The starting design is a 63-residue minibinder with three helices, and it rests mainly by its third helix and C-terminal end against the target, a GP-PDE domain-containing protein from the Bacteroidota/Chlorobiota group. Every structure here is computed, as is every verdict on binding; nothing is measured.

Starting design: MRKLTTAEEFEEVLAELADQIETRSAPLDDIYELLVEAQEQNPDGSQQEEIDAVFDLFDRQLH

Target: MNLRRHFSSQSTLKLSLGFFFASALLFFSGCQSESLTTKLTHELAPFPELIIDNGDDFVVIAHRGASGYAPENTMPAMELAYEMSAEMIEVDVMLSRDGVPVLFHDAKVDELTDGTGYLKDYSLVELQALDAGSWFSEEYVGTTIPTLEELLVWAQGKMTLNVEIKTEAFREELEQSVEPKVVALVEKYDMANQVIFSSFDYQILARLQELAPSIPAAVLYEAVQSGRKGPIDVVNELQADGFNCSWRQYSEQWQQLLEPSAVPVLIYTVNEAEQMAELIQRGVNGIFSDYPDVLAEVATAELSVAEVAAAELSTP

Backbone model:
Amino acid sequence: MNLRRHFSSQSTLKLSLGFFFASALLFFSGCQSESLTTKLTHELAPFPELIIDNGDDFVVIAHRGASGYAPENTMPAMELAYEMSAEMIEVDVMLSRDGVPVLFHDAKVDELTDGTGYLKDYSLVELQALDAGSWFSEEYVGTTIPTLEELLVWAQGKMTLNVEIKTEAFREELEQSVEPKVVALVEKYDMANQVIFSSFDYQILARLQELAPSIPAAVLYEAVQSGRKGPIDVVNELQADGFNCSWRQYSEQWQQLLEPSAVPVLIYTVNEAEQMAELIQRGVNGIFSDYPDVLAEVATAELSVAEVAAAELSTP
Amino acid sequence: MRKLTTAEEFEEVLAELADQIETRSAPLDDIYELLVEAQEQNPDGSQQEEIDAVFDLFDRQLH
């Protein structure tokens, strides 16, 4: 299938509405001014595990759990991340047909389970019958898709969570949508001080902030919804409490805009130790990795070097 | 990958790669190699915004 034809010709294949990227390619004729704003217009809800002082705090985030070693978004991956001393676990939240928040990344279940079709067309009971582990290895045959509730119970008093809410879980009718359900669960288990929400969907972020302004919500930068504005303009427009982007997007210019702002900056997804070290030296506040053990080791080494360098500056 | 010399040729290849990312219809390593090759064929930077947009989609799909 040729995505160019989706952009220019309205060709036959359906999902042009879901392609924010496609819209960006078609609209370059209206140049956007590059933003140099560094000043926030709102107060930040504080992130768990981060105390931003002089820009030095850093958090190790296990991406979908320890997903380099166990099936992503499953309880084995969470247990392993905890055993590896990850400071935070990131997970992806979808919504079952019967309105239950579950942990899963993709809109379709085909690649990571023995099922086929869209996750949103499965009831919870049907999702729980799927094998979500054998795609990873035979050791994990029979691993099930967890609910968000199961994760919150497990994490209570034990682990902080970055909870990514997927656009596929959005419903026009608020009462049927994911946002009030995830807020209610977080409050039910007294996890408001152990959770950060994140999303690529700016409508979801707006609802989360209206429903639970004390729970920090981070933007995952998305160029089309942003109108290609700079990071601080986006943070201000959304009243976001943090800024998440890819390592590829995190230019020197964005670093210069974000550093003075005190907005927590988290970078995804970094699995190479040299790249981890480079980003830590650039002062990011956290990294998402499939290999939280490698990241923890790199972070320990790099932050020890920074402490020695700071002590040397203060002695002369 | 074929030699790319016009904006139309870049758009055609980049649209195909973006579709493969969205549908999971090719191995991610193969898609990445083709994206890098397209970048190497863009030394004057005239297609850099379009190439960057596909890399953003690639990275988002992996998060």

Both chains have a histidine at position 63. The binder's H63 nestles among target E90, F200, L220, Y268 and F288 and hydrogen-bonds to target H63, R64 and E164. Along the third helix, binder F55 and D59 meet target R248, binder R60 lies against target F200, and the backbone of binder L62 bonds to target R64. Elsewhere, salt bridges join binder E11 to target R4 and binder R24 to target D106.

## Step 1: Phenylalanine at 19

What is the likely effect of D to F at position 19? Probably no real change in predicted binding. This site in the binder's first helix has no stable contact with the target as either an acid or an aromatic ring, though the pose shifts. The starting design remains the current lead.

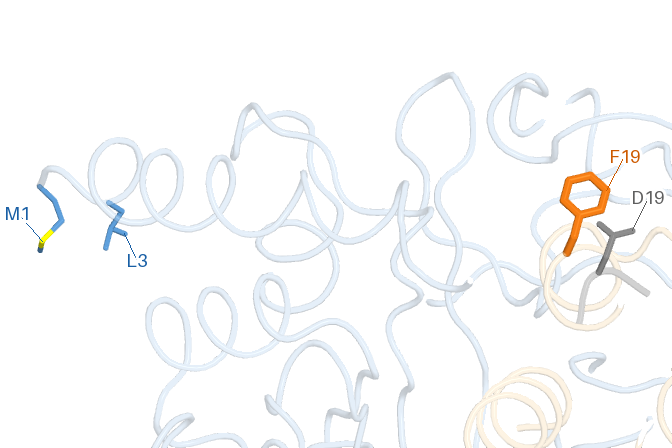
D to F at position 19, with the old side chain in gray, the new one in orange, and target M1 and L3 in blue. Dashes in these pictures mark polar contacts in a single prediction; some don't hold up in repeat predictions, and the text doesn't count them.

## Step 2: Threonine at 16

Can you tell whether E to T at position 16 damages the interface? Binding is predicted to hold. The binder moves, but neither the glutamate nor the shorter, uncharged threonine engages the target from this first-helix site. The edit is not kept.

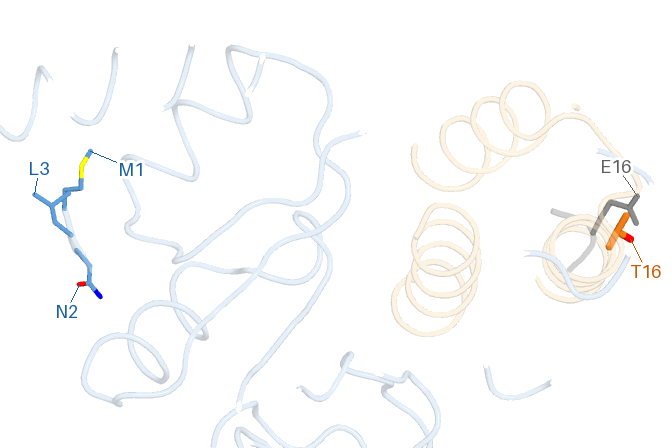
E to T at position 16, with target M1, N2 and L3.

## Step 3: Aspartate at 8

How would you characterise binding after E to D at position 8? Essentially unchanged, by prediction. Neither acid makes a lasting contact from the first helix. As the pose shifts, the backbone of binder Q61 gains a hydrogen bond to target H105, without evident benefit. The current lead stays.

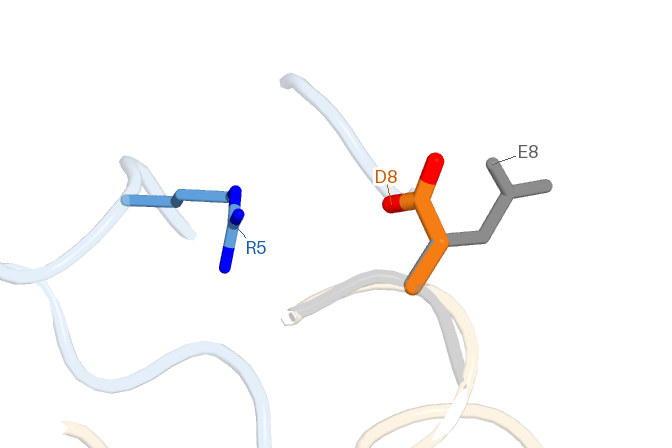
E to D at position 8, with target R5 and the old binder laid onto the new pose.

## Step 4: Tryptophan at 19

Is D to W at position 19 favourable or unfavourable? Neither; the prediction looks neutral. Like phenylalanine, tryptophan finds no steady partner here, so its large ring presumably goes unused. The shifted pose adds a salt bridge between binder R60 and target E222, but the edit is set aside.

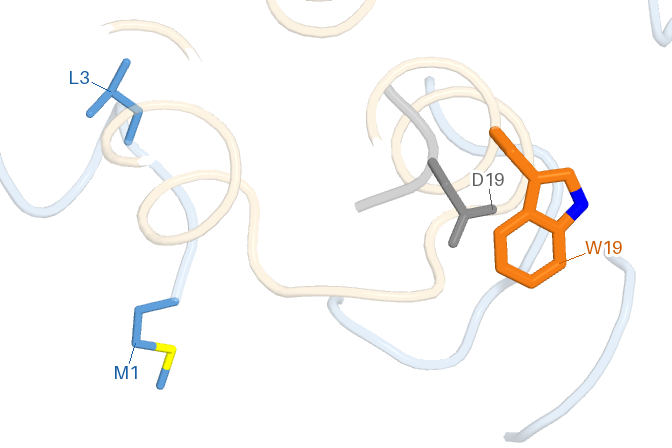
D to W at position 19, with target M1 and L3.

## Step 5: Methionine at 16

What should we expect from E to M at position 16? About the same computed binding. The pose moves, yet the flexible, nonpolar methionine settles against the target no more than glutamate or threonine does. We continue with the starting design.

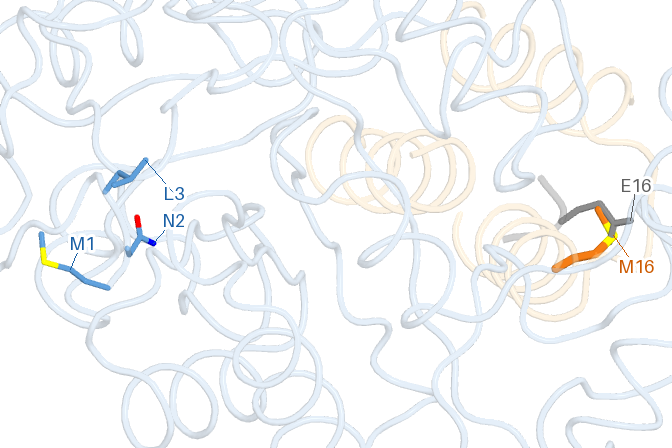
E to M at position 16, with target M1, N2 and L3.

## Step 6: Arginine at 49

Does E to R at position 49 damage the interface? No, predicted binding benefits greatly, and this becomes the current lead. Neither residue at this third-helix site holds a stable contact, so local contacts do not explain the gain.

Reversing the charge may instead favour a different seating. In the shifted pose, the binder's loop residue R24 gains a salt bridge to target E72 and leans on target L112, although it also nears the like charge of target R64. The backbone of binder L62 lets go of that same R64.

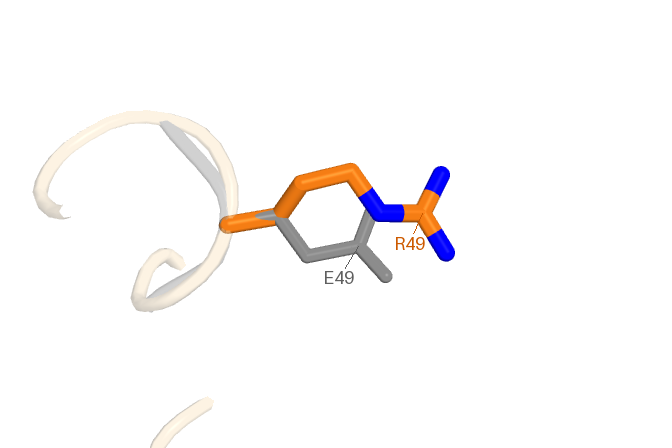
E to R at position 49, with the old binder laid onto the new pose and no target residue near enough to draw.

## Step 7: Tyrosine at 62

How would you describe the outcome of L to Y at position 62? Modelled binding is about the same. At the end of the third helix, leucine lies against target W247 and Y268, its backbone bonded to target T269. Tyrosine preserves these contacts and adds hydrogen bonds to W247 and the T269 backbone. Other contacts are traded, with binder Y32 leaving target W247, so gains and losses may cancel. Leucine stays.

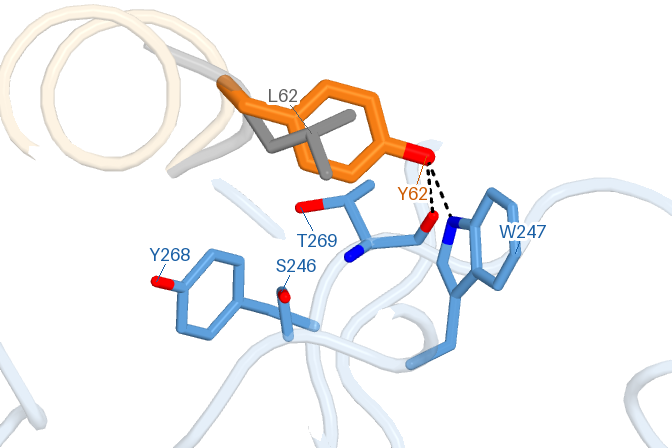
L to Y at position 62, with target S246, W247, Y268 and T269.

## Step 8: Aspartate at 23

Does T to D at position 23 help or hinder binding? Neither, according to the prediction. Both residues only graze target E111 from the end of the first helix, probably too lightly for the added negative charge to matter. The current lead stands.

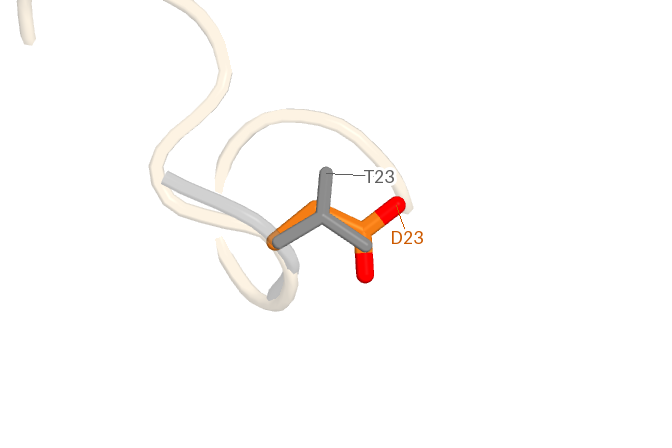
T to D at position 23, with no target residue near enough to draw.

## Step 9: Tryptophan at 24

What is R to W at position 24 likely to do? It causes a large loss in predicted binding and is dropped. The loop arginine forms salt bridges with target E72 and D106 and rests against target E111 and L112. Tryptophan merely leans on D106, and in the shifted pose binder Y32 leaves target W247 and R248. A neutral ring seems a poor substitute for a positive charge in this acidic patch.

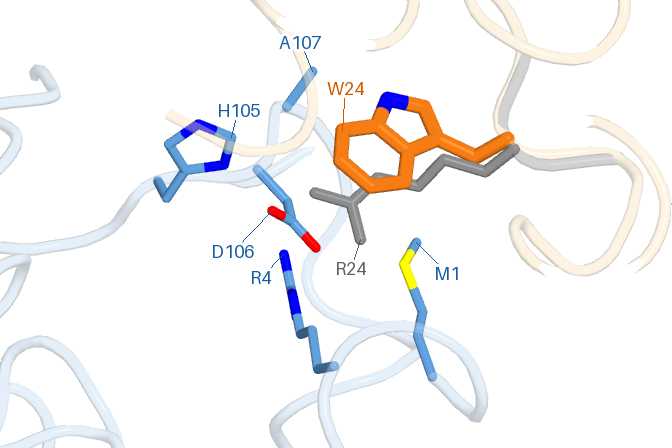
R to W at position 24, with target H105, D106 and A107 among the residues drawn and the old binder laid onto the new pose.

## Step 10: Glutamate at 52

Would you say D to E at position 52 harms the interface? Yes, binding is predicted to suffer badly, so aspartate stays. From the third helix, aspartate only brushes target R228, while the longer glutamate forms a salt bridge with it. But the pose shifts, bringing binder R49 near the like charge of target R228 and parting binder R24 from target E72 and L112. That rearrangement appears to cost more than the bridge returns.

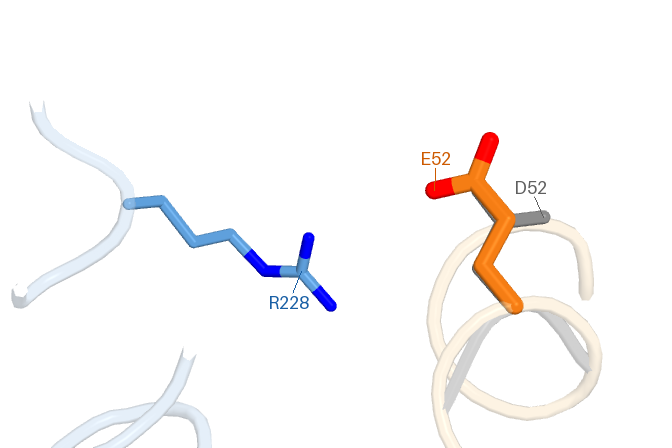
D to E at position 52, with target R228 and the old binder laid onto the new pose.

## Step 11: Phenylalanine at 63

How does binding fare with H to F at position 63? It is severely impaired in the prediction, and the edit is discarded. Phenylalanine occupies the same pocket, lined by target F200, L220, Y268 and F288, and keeps the backbone hydrogen bonds. It cannot, however, make histidine's hydrogen bond to target E164. With target E90 there too, the pocket probably needs a polar ring. The binder also shifts, and its R24 loses target E72 and L112.

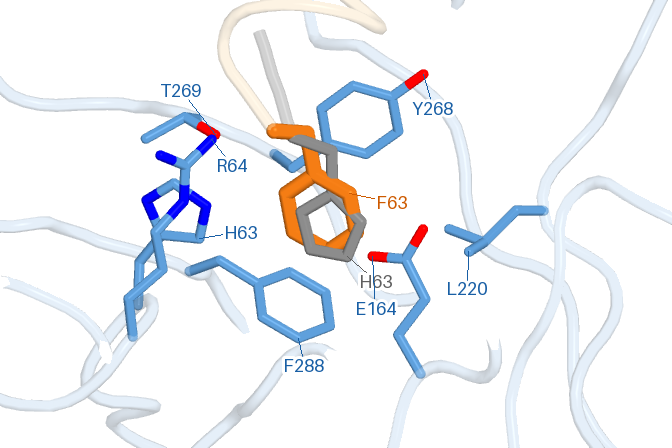
H to F at binder position 63, with target H63, R64, E164, L220, Y268, T269 and F288.

## Step 12: Threonine at 52

Is D to T at position 52 favourable or unfavourable? Strongly unfavourable for computed binding, so the current lead stays. Threonine gives up aspartate's faint contact with target R228, and binder R24 again slips from target E72 and L112 as the pose moves. Since glutamate also fares badly, both length and charge may matter, though so light a contact hardly explains so large a loss.

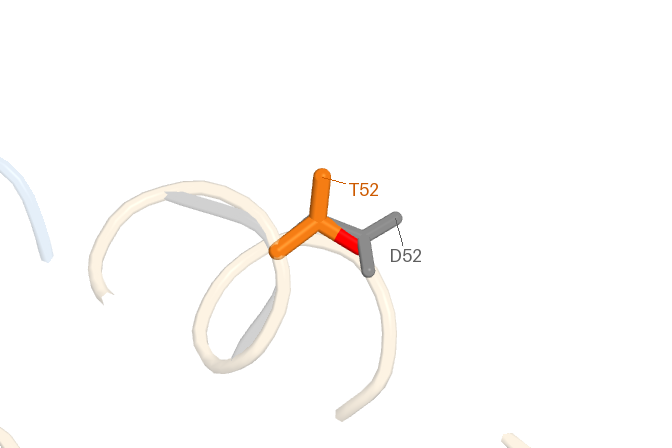
D to T at position 52, with the old binder laid onto the new pose and no target residue near enough to draw.

## Step 13: Glutamine at 62

What effect would you expect from L to Q at position 62? A steep fall in predicted binding, and the edit is not kept. Glutamine loses leucine's contacts with target W247, Y268 and T269, its backbone bonding to target R64 instead. Binder R24 also parts from target E72 and L112. Because tyrosine is tolerated here, these aromatic neighbours seem to want a broad nonpolar surface, which an amide lacks.

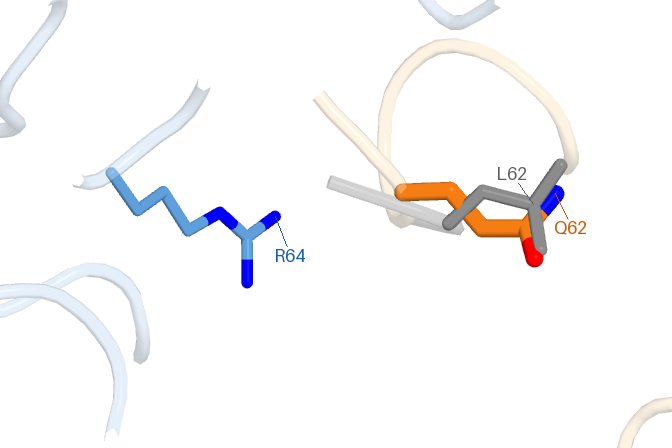
L to Q at position 62, with target R64 and the old binder laid onto the new pose.

## Step 14: Methionine at 61

Does Q to M at position 61 damage the interface? No, binding is predicted to improve, and the edit joins R49 in the current lead. Near the end of the third helix, glutamine only skims target R64 and H105. Methionine lies against H105 and bonds through its backbone to R64, plausibly because a pliable nonpolar chain fits well against a histidine ring.

The accompanying shift may contribute too. Binder Q48 and D52 engage target R228, the latter by a salt bridge, while binder D56 gives up its own bridge to that arginine.

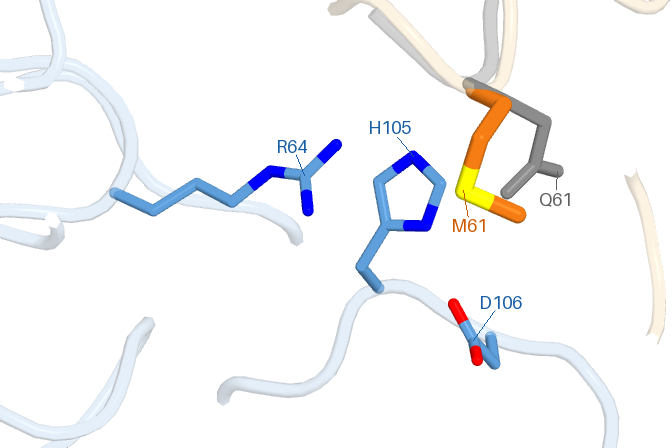
Q to M at position 61, with target R64, H105 and D106 and the old binder laid onto the new pose.

## Step 15: Glutamine at 11

How would you characterise the result of E to Q at position 11? Predicted binding is much the same, though the pose shifts. In the current lead this first-helix glutamate scarcely reaches target R4, and glutamine has no stable partner, so there seems little to lose. The edit is left out.

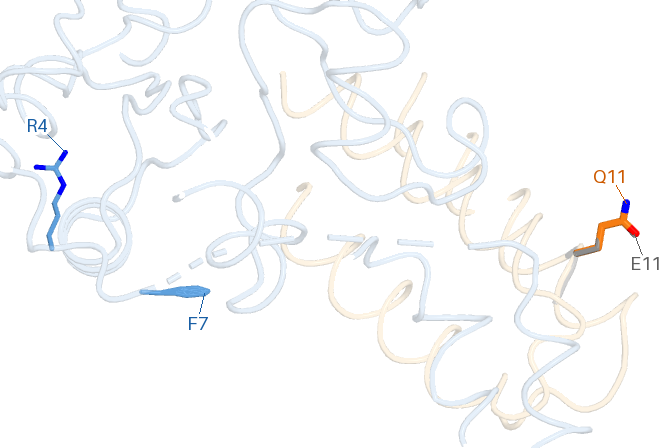
E to Q at position 11, with target R4 and F7.

## Step 16: Aspartate at 24

Does R to D at position 24 work for or against binding? Heavily against it, by prediction, and arginine stays. The salt bridges to target E72 and D106 vanish, and the binder adopts a different pose in which aspartate just grazes target K108. Repulsion from the acidic patch is plausible, and together with tryptophan this suggests a need for positive charge.

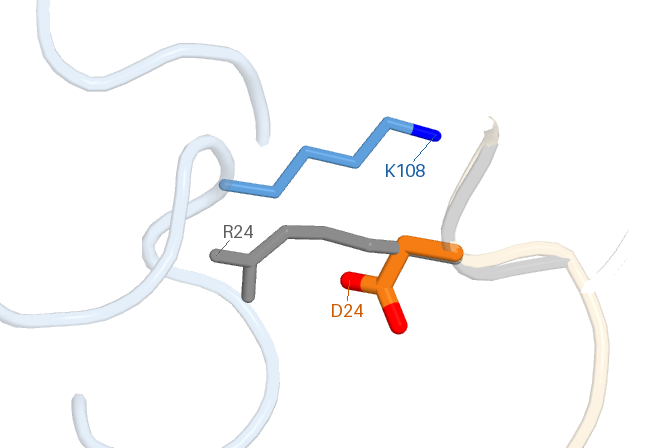
R to D at position 24, with target K108 and the old binder laid onto the new pose.

## Step 17: Leucine at 60

What is the likely effect of R to L at position 60? A loss in modelled binding, so the current lead holds. At this third-helix site, leucine retains the contact with target F200 and the backbone bond to target H105. It forfeits arginine's hydrogen bond to target T167 and salt bridge to target E222, which suggests that the charged tip matters beyond the nonpolar stem.

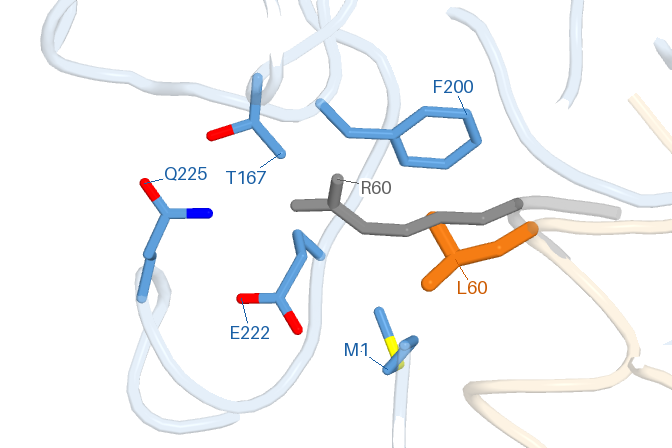
R to L at position 60, with target M1, T167, F200, E222 and Q225.

## The design and its target

The best design overall carries E to R at position 49 and Q to M at position 61. It is predicted to bind far better than the start, with a confidently modelled interface.

Final design: MRKLTTAEEFEEVLAELADQIETRSAPLDDIYELLVEAQEQNPDGSQQREIDAVFDLFDRMLH

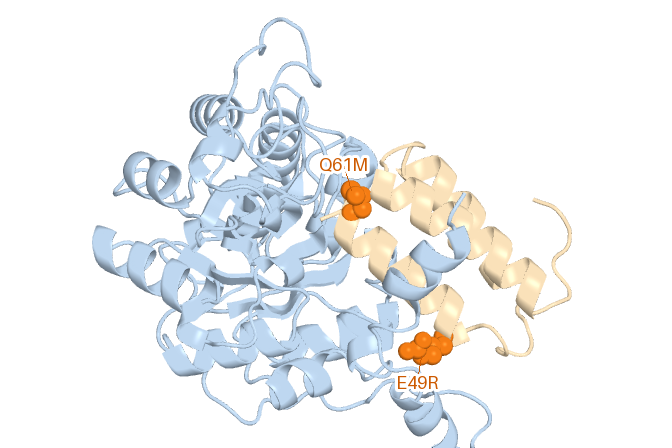
The whole final complex, with the target in pale blue, the binder in pale orange, and the side chains at edited positions 49 and 61 as orange spheres.

What, then, does this target want? The predictions favour an interface carried by the binder's third helix and C-terminal end: arginine at 60 for target T167 and E222, methionine at 61 for target H105, leucine or tyrosine at 62 beside target Y268, and histidine at 63 for the pocket holding target E90 and E164. Binder Y32, F55, F58 and D59 gather around target R248, though no edit tests them.

They also favour arginine at 24 for target E72 and D106, a short acid at 52 near target R228, and arginine at 49. In the final model, binder R49 bonds to the backbone of target T12 and L17 and rests against target L17 and F21, contacts absent when it first appears.

The edits tried in the first helix make little difference. What the predictions warn against is removing the positive charge at 24 or 60, putting a polar amide at 62 or a nonpolar ring at 63, and lengthening or neutralising the acid at 52.